Engineer: The site on this cyanobacterial steroid delta-isomerase mixes greasy side chains, acidic ones and exposed backbone, and a binder has to offer each something in exchange for the water it displaces. Ours is a 65-residue minibinder.

The target is MSIASPSRQPITISGLKHGLVEQYFQTLNAQDFNNTAGLFARDGELHPPLEEPVVGNSAIAQYLAQEAMGMTLVPQKGTIAREDQGELDIRIQGYVKTSLFTVNVAWQFLINADNQFQIVVVKLLASWEELAQIQR

The starting binder is MILFEEYQGNYFIRVEYIEEDGKDYYELYGENLKTGREVYLDFPTDDITEEQAIEYARVAFHVPV

Co-folded model of the target and the binder:
């Protein structure tokens, strides 16, 4: 049985067009955390800014359901830093918005040859000075 | 002036009020003691309250996506 998925807002990232990365943001913004986790390899890892890495797509789904509710992720610009033998290193800058705060974020997506996330690293960009340095 | 510090699990966070000539801000600091990861955030005091700065440090540093 297939229930039609709700429409998701398209994700547009300056300098980058990549379906898997777009699905990461689309599913998180829809709070569809099981589908977000499904984008990861079975042994894939999510690396939060200060937390221990979350290893395995089952653990990732559980972590996201507990911690990511109510966030709006806004990727702004991105680049493919490296492409080798079907593996990709994609870097994205943007921000995350909640009811309490907005904070600038850098994402790094390491994508394996099967087009699954092997590692996703999330870093908070800590100050306006640091943002200026990153934009250079 | 340190306004708030917390050790929780493998991490340490600190919120500090910093006074510079004509420009005051909160410095929010987080460290993962196991991995050595660090984060700094600065907010002018016009932009957030002390209570908001503490809540940002407690939430934003652990909220990972």
């Amino acid at each position: 049985m297939s229930i039609a998925s709700p429409s998701r807002q398209p994700i547009t990232i300056s300098g980058l067009k990549h379906g898997l990365v777009e699905q990461y943001f689309q599913t998180l913004n829809a709070q569809d955390f099981n589908n977000t986790a499904g984008l990861f390899a079975r042994d894939g890892e999510l690396h939060p800014p200060l937390e221990e890495p979350v290893v395995g797509n089952s653990a990732i789904a559980q972590y996201l359901a507990q911690e990511a509710m109510g966030m709006t992720l806004v990727p702004q610009k991105g680049t493919i830093a490296r492409e080798d033998q079907g593996e990709l290193d994609i870097r994205i800058q943007g921000y995350v918005k909640t009811s309490l705060f907005t904070v600038n974020v850098a994402w790094q997506f390491l994508i394996n040859a099967d087009n699954q996330f092997q590692i996703v690293v999330v870093k908070l960009l800590a100050s306006w000075e640091e943002l200026a340095q990153i934009q250079r | 002036m340190i306004l708030f510090e917390e050790y929780q699990g493998n991490y340490f966070i600190r919120v500090e009020y910093i006074e510079e000539d004509g420009k005051d801000y909160y410095e929010l600091y987080g460290e993962n003691l196991k991995t050595g990861r660090e984060v700094y955030l600065d907010f002018p005091t016009d932009d957030i309250t002390e209570e908001q700065a503490i809540e940002y440090a407690r939430v934003a540093f652990h909220v990972p996506v």

Analyst: Every structure and outcome here is a model's prediction, not an experimental result. All substitutions are in the binder, and I say so whenever a residue is the target's.

Engineer: In the first round, is binding preserved, improved or reduced following A to R at position 60?

Analyst: Reduced, by prediction. A60, in the binder's helix, only grazes target L124. Arginine is long and charged, probably awkward beside a leucine, but the variant has no reliable pose to show its contacts.

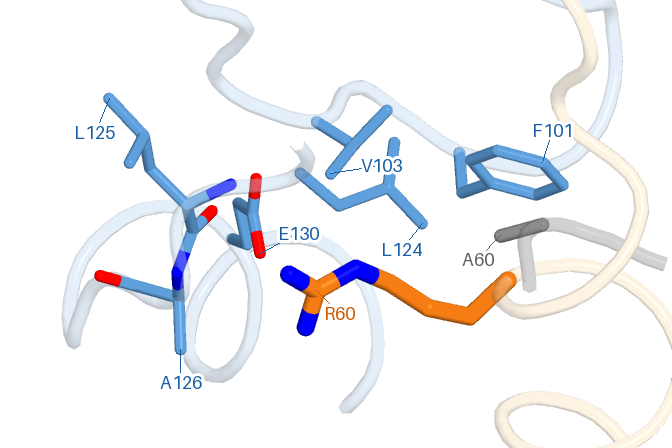
A to R at position 60 near target F101, V103 and L124, with the old side chain gray, the new one orange and target residues blue. These views use one predicted model apiece and draw its polar contacts as dashes; the text follows the consensus of the predictions, so the two can differ.

Engineer: Tell me if F to Y at position 61 compromises binding.

Analyst: Yes, predicted binding is compromised. The helix residue F61 rests against target L50 and L124. The variant's placement is uncertain, though burying a hydroxyl between leucines could be costly.

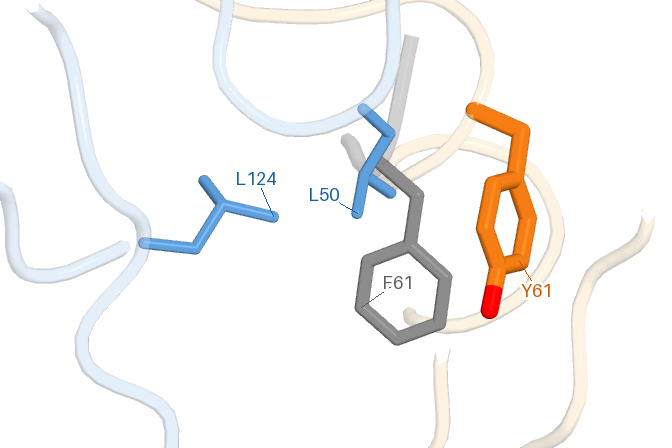
F to Y at position 61, with target L50 and L124.

Engineer: Is E to F at position 31 likely to strengthen binding?

Analyst: No, it is expected to weaken it. E31, on the third strand, hardly reaches target L50. With no dependable pose for the variant, the contacts don't explain the loss.

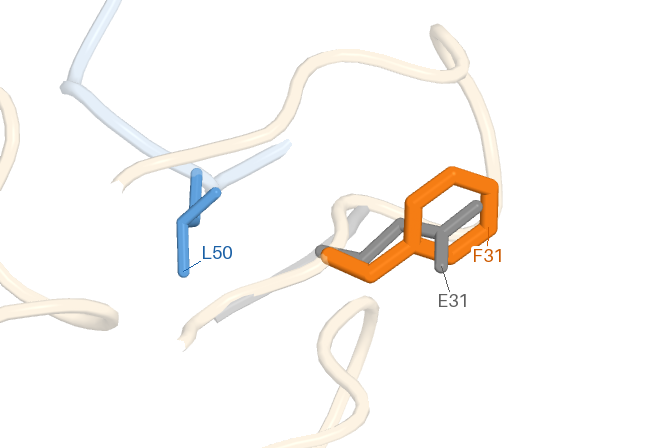
E to F at position 31, overlaid on the earlier pose beside target L50.

Engineer: Does A to M at position 60 strengthen the binder's hold?

Analyst: No, modelled binding gets weaker. Alanine's light touch on target L124 gives way to an unsettled pose. Methionine is uncharged, so charge alone seems not to be the trouble at this position.

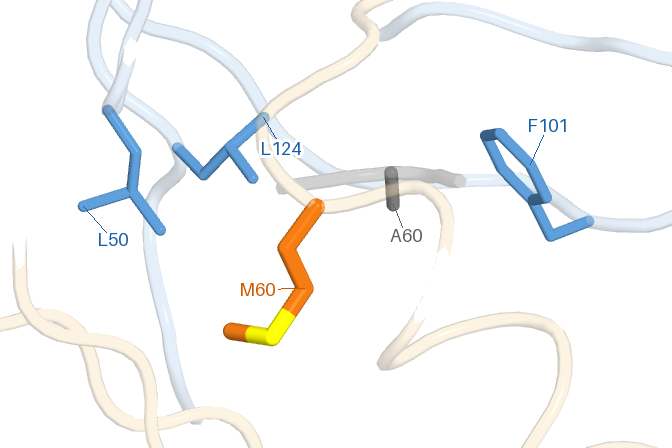
A to M at position 60, overlaid on the earlier pose with target L50, F101 and L124.

Engineer: Does A to Y at position 60 make a stronger binder than the template, our best so far?

Analyst: No, a weaker one in the prediction, again without a trustworthy pose. Arginine, methionine and tyrosine all trail alanine, which suggests little room near target L124. The starting design remains the template.

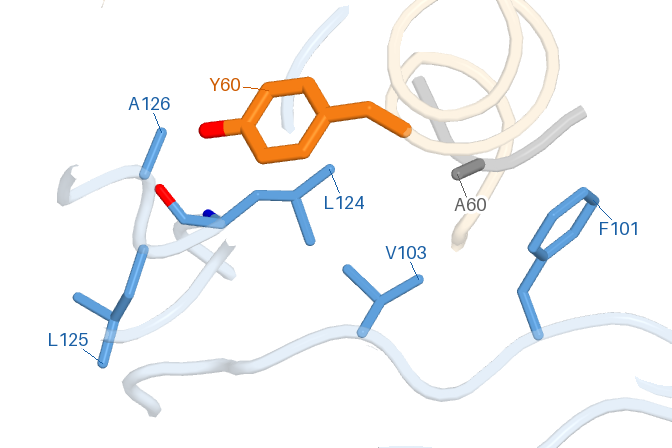
A to Y at position 60, with target F101, V103 and L124.

Engineer: Is binding preserved, improved or reduced following P to Q at position 64?

Analyst: Improved, as computed. In the binder's tail loop, proline lies against target Y63 and E67. Glutamine keeps target Y63 and trades target E67 for target P48 and E51. Elsewhere, binder V59 meets target T98 and binder V63 meets target L124, while binder V65 leaves target L28. Removing proline's rigid ring may let the tail settle better. Q64 enters the template.

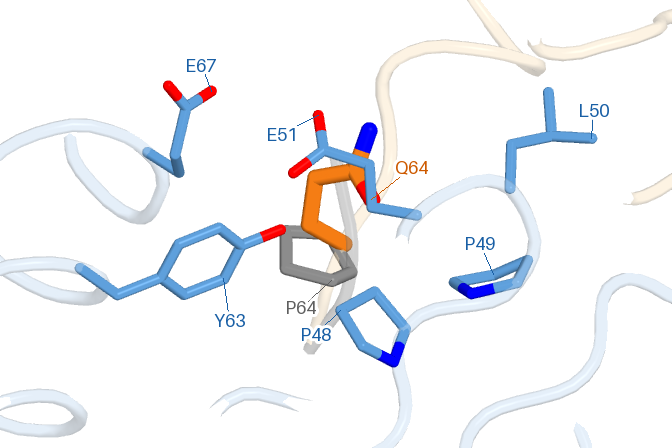
P to Q at position 64, with target P48, E51, Y63 and E67.

Engineer: Tell me if E to S at position 55 compromises binding.

Analyst: Yes, severely, by prediction. E55, in the helix, leans on target F101, perhaps through the nonpolar stem beneath its charge. Serine may be too short for that, though its contacts cannot be read with confidence.

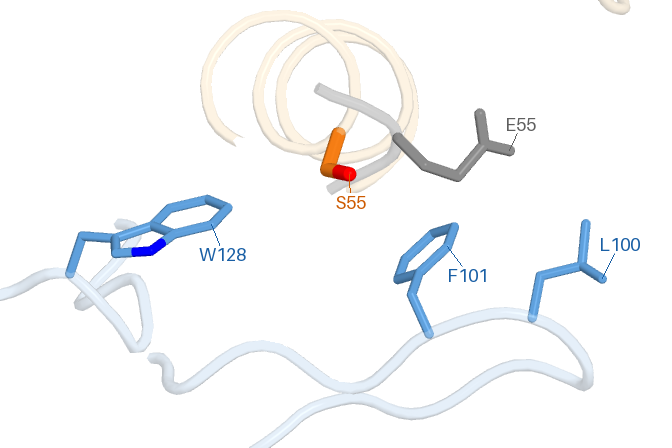
E to S at position 55, with target L100, F101 and W128.

Engineer: Is N to R at position 32 likely to strengthen binding?

Analyst: No, it is predicted to weaken it greatly. N32, on the third strand, sits against target L50 and hydrogen-bonds to its backbone. The variant finds no convincing pose; arginine plausibly overshoots a bond that suits a short amide.

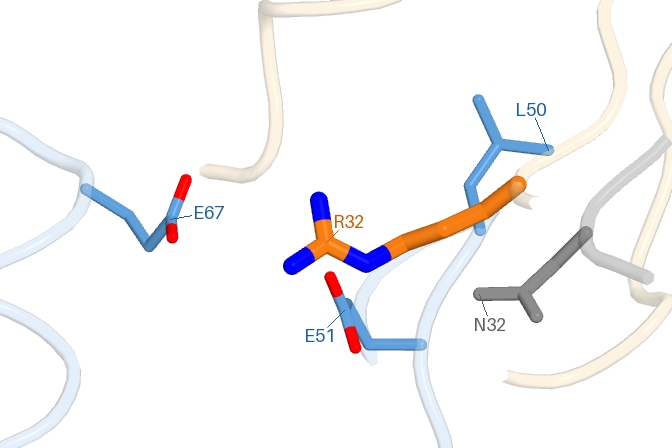
N to R at position 32, with target L50, E51 and E67.

Engineer: Does Q to N at position 64 strengthen the binder's hold?

Analyst: Yes, it strengthens modelled binding. Asparagine still touches target P48 and Y63, gives up target E51, and adds hydrogen bonds to target Y63 and E67. Binder D42 also reaches target W128. Being one carbon shorter apparently places the amide better. N64 is carried forward.

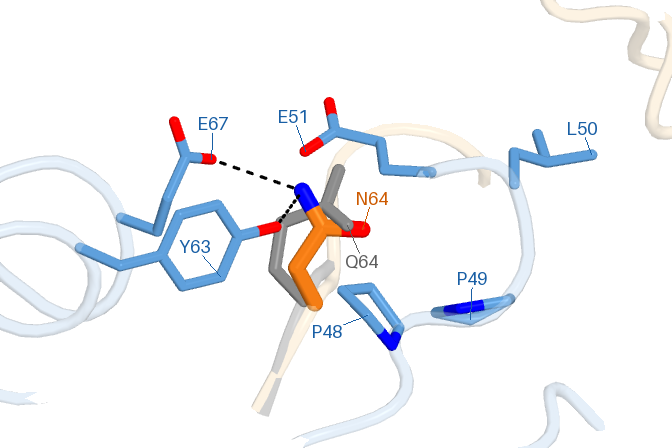
Q to N at position 64, with target P48, E51, Y63 and E67.

Engineer: Does F to P at position 61 make a stronger binder than this template?

Analyst: No, weaker, as predicted. The ring's packing against target L50 and L124 shrinks to a brush with the former, and proline may also distort the helix. A new salt bridge from binder R37 to target E52 does not make up the difference.

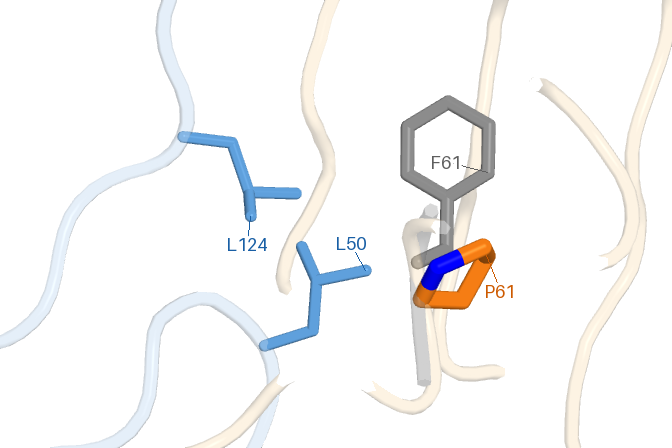
F to P at position 61, with target L50 and L124.

Engineer: Is binding preserved, improved or reduced following V to M at position 39?

Analyst: Predicted binding is reduced. On the fourth strand, methionine keeps valine's contacts with target L50 and L124 and adds target P49, but binder Y56 loses a hydrogen bond to the backbone of target N104. The extra length may shift the binder enough to disturb another part of the interface.

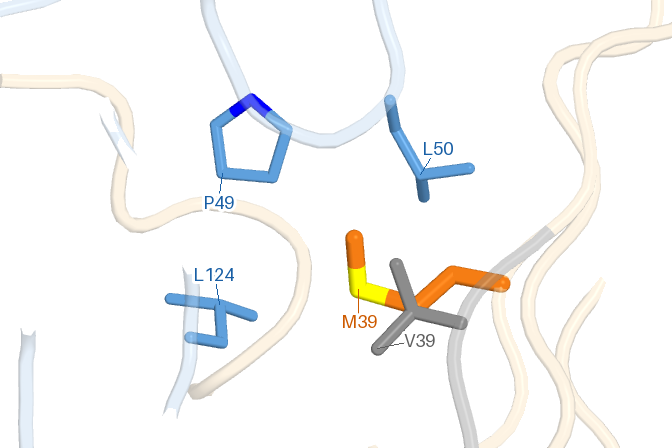
V to M at position 39, with target P49, L50 and L124.

Engineer: For this round, tell me if G to L at position 30 compromises binding.

Analyst: It doesn't; it is predicted to strengthen it. Glycine, on the third strand, scarcely meets target L50, whereas leucine nestles against it, probably filling a hydrophobic gap. Binder R37 gains a hydrogen bond to the backbone of target E51 and a salt bridge with target E52, and binder Y56 bonds to the backbone of target L125. Binder T35, V39 and D42 lose contact with target E51, L124 and W128, respectively. L30 joins the template.

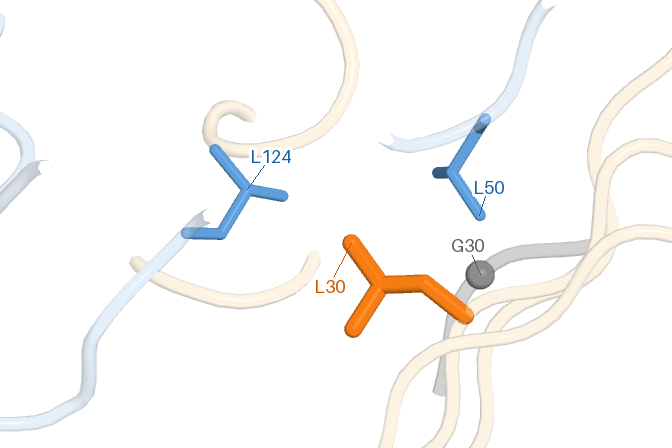
G to L at position 30, with target L50 and L124.

Engineer: Is H to L at position 62 likely to strengthen binding?

Analyst: No, it is expected to be neutral. The helix histidine skims target M71 and F101. Leucine settles onto that phenylalanine, but binder V63 comes off it, and binder R37 loses its bond to the backbone of target E51. These changes may cancel, and the template keeps H62.

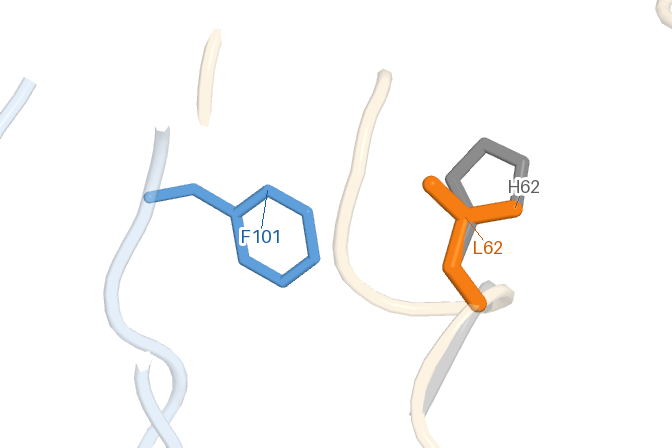
H to L at position 62, with target F101.

Engineer: Does Y to W at position 56 strengthen the binder's hold?

Analyst: No, computed binding gets far weaker. From the helix, tyrosine presses on target V103 and hydrogen-bonds to the backbone of target N104 and L125. Tryptophan covers target F101 and V103 but makes neither bond. Binder P44 gains target W128, while binder V63 loses target F101. A larger ring seems a poor exchange for the hydroxyl.

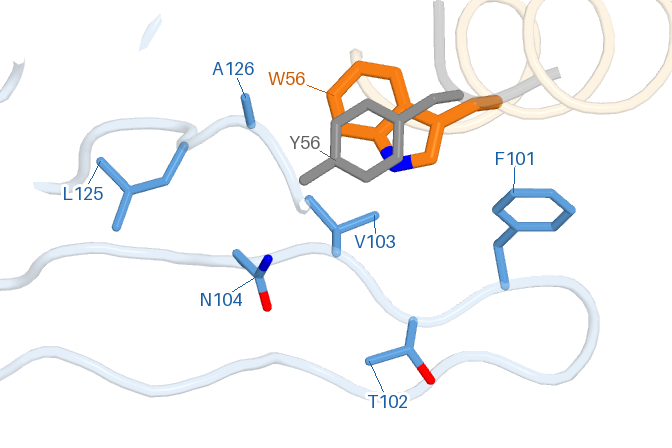
Y to W at position 56, with target F101, V103, N104 and L125.

Engineer: Does Y to I at position 56 make a stronger binder than the template?

Analyst: No, weaker, by prediction. Isoleucine touches target F101 instead of target V103 and cannot form tyrosine's hydrogen bonds. Packing shifts around binder T35, V39 and L41, and binder R37 loses its salt bridge with target E52. Both replacements point to the hydroxyl's value, though neither isolates it.

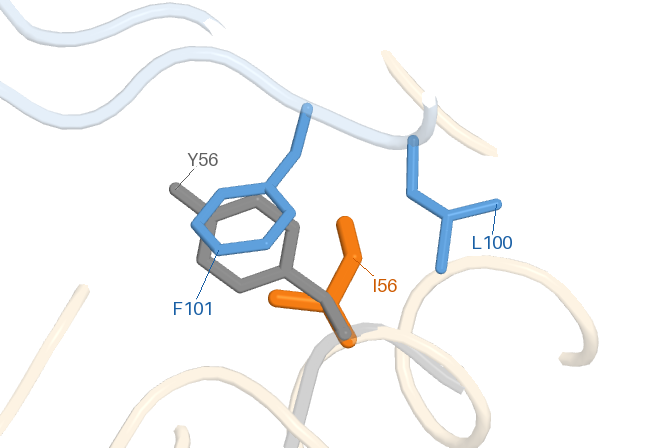
Y to I at position 56 near target L100 and F101, with the old binder overlaid on the new pose.

Engineer: Is binding preserved, improved or reduced following V to I at position 59?

Analyst: Reduced, as modelled. Both side chains contact target F101 from the helix, but binder V63 now loses that ring, and binder R37 its bond to the backbone of target E51. The added carbon may crowd a close fit.

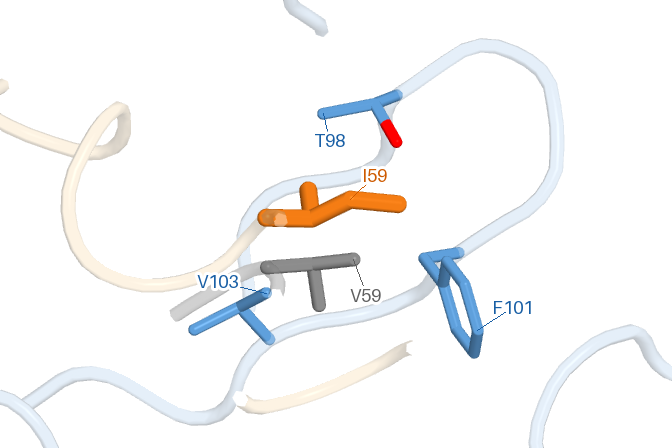
V to I at position 59, with target T98, F101 and V103.

Engineer: Tell me if E to I at position 38 compromises binding.

Analyst: No, predicted binding is intact. Either residue on this fourth strand only brushes target L50, so its chemistry probably matters little, although binder L30 loses its packing against that leucine. E38 stays.

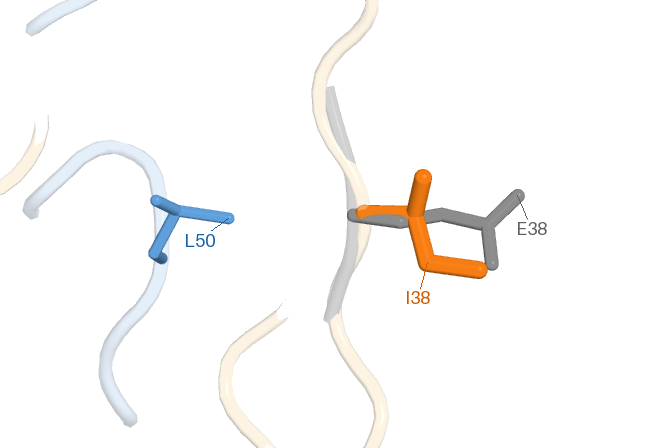
E to I at position 38, with target L50.

Engineer: Which design is best overall?

Analyst: The one with G to L at position 30 and P to N at position 64, the latter by way of glutamine. It is predicted to bind far better than the start, with a confidently modelled interface.

Its sequence is MILFEEYQGNYFIRVEYIEEDGKDYYELYLENLKTGREVYLDFPTDDITEEQAIEYARVAFHVNV

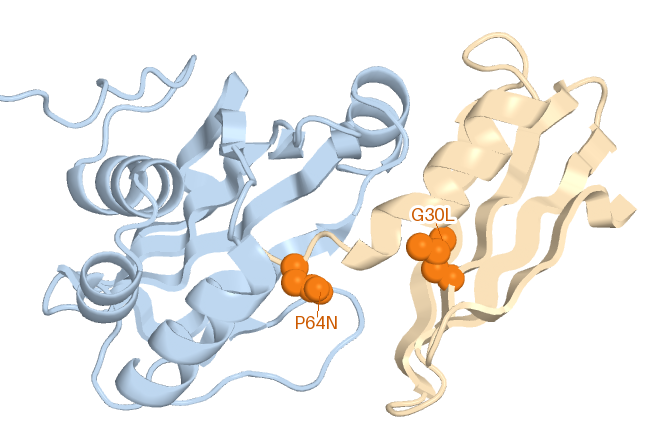
The whole final complex, with the target pale blue, the binder pale orange and side chains that differ from the start as orange spheres.

Engineer: What does this target want from a binder?

Analyst: The predictions favor fitted hydrophobic packing alongside hydrogen bonds to the target's backbone. Around target L50, that means nonpolar L30 and V39 on the binder and a short amide at binder position 32, with binder R37 pairing with target E52. On the binder's helix, they favor tyrosine at 56 for the backbone of target N104 and L125, compact V59 and A60 against target F101 and V103, and keeping binder E55 and F61. In the binder's tail, nonpolar V63 and V65 flank N64, which hydrogen-bonds to target E67.

They disfavor extra bulk at binder positions 39, 59 and 60, phenylalanine at 31, and tyrosine or proline at 61. The largest predicted penalties come with arginine at 32, serine at 55 and tryptophan at 56.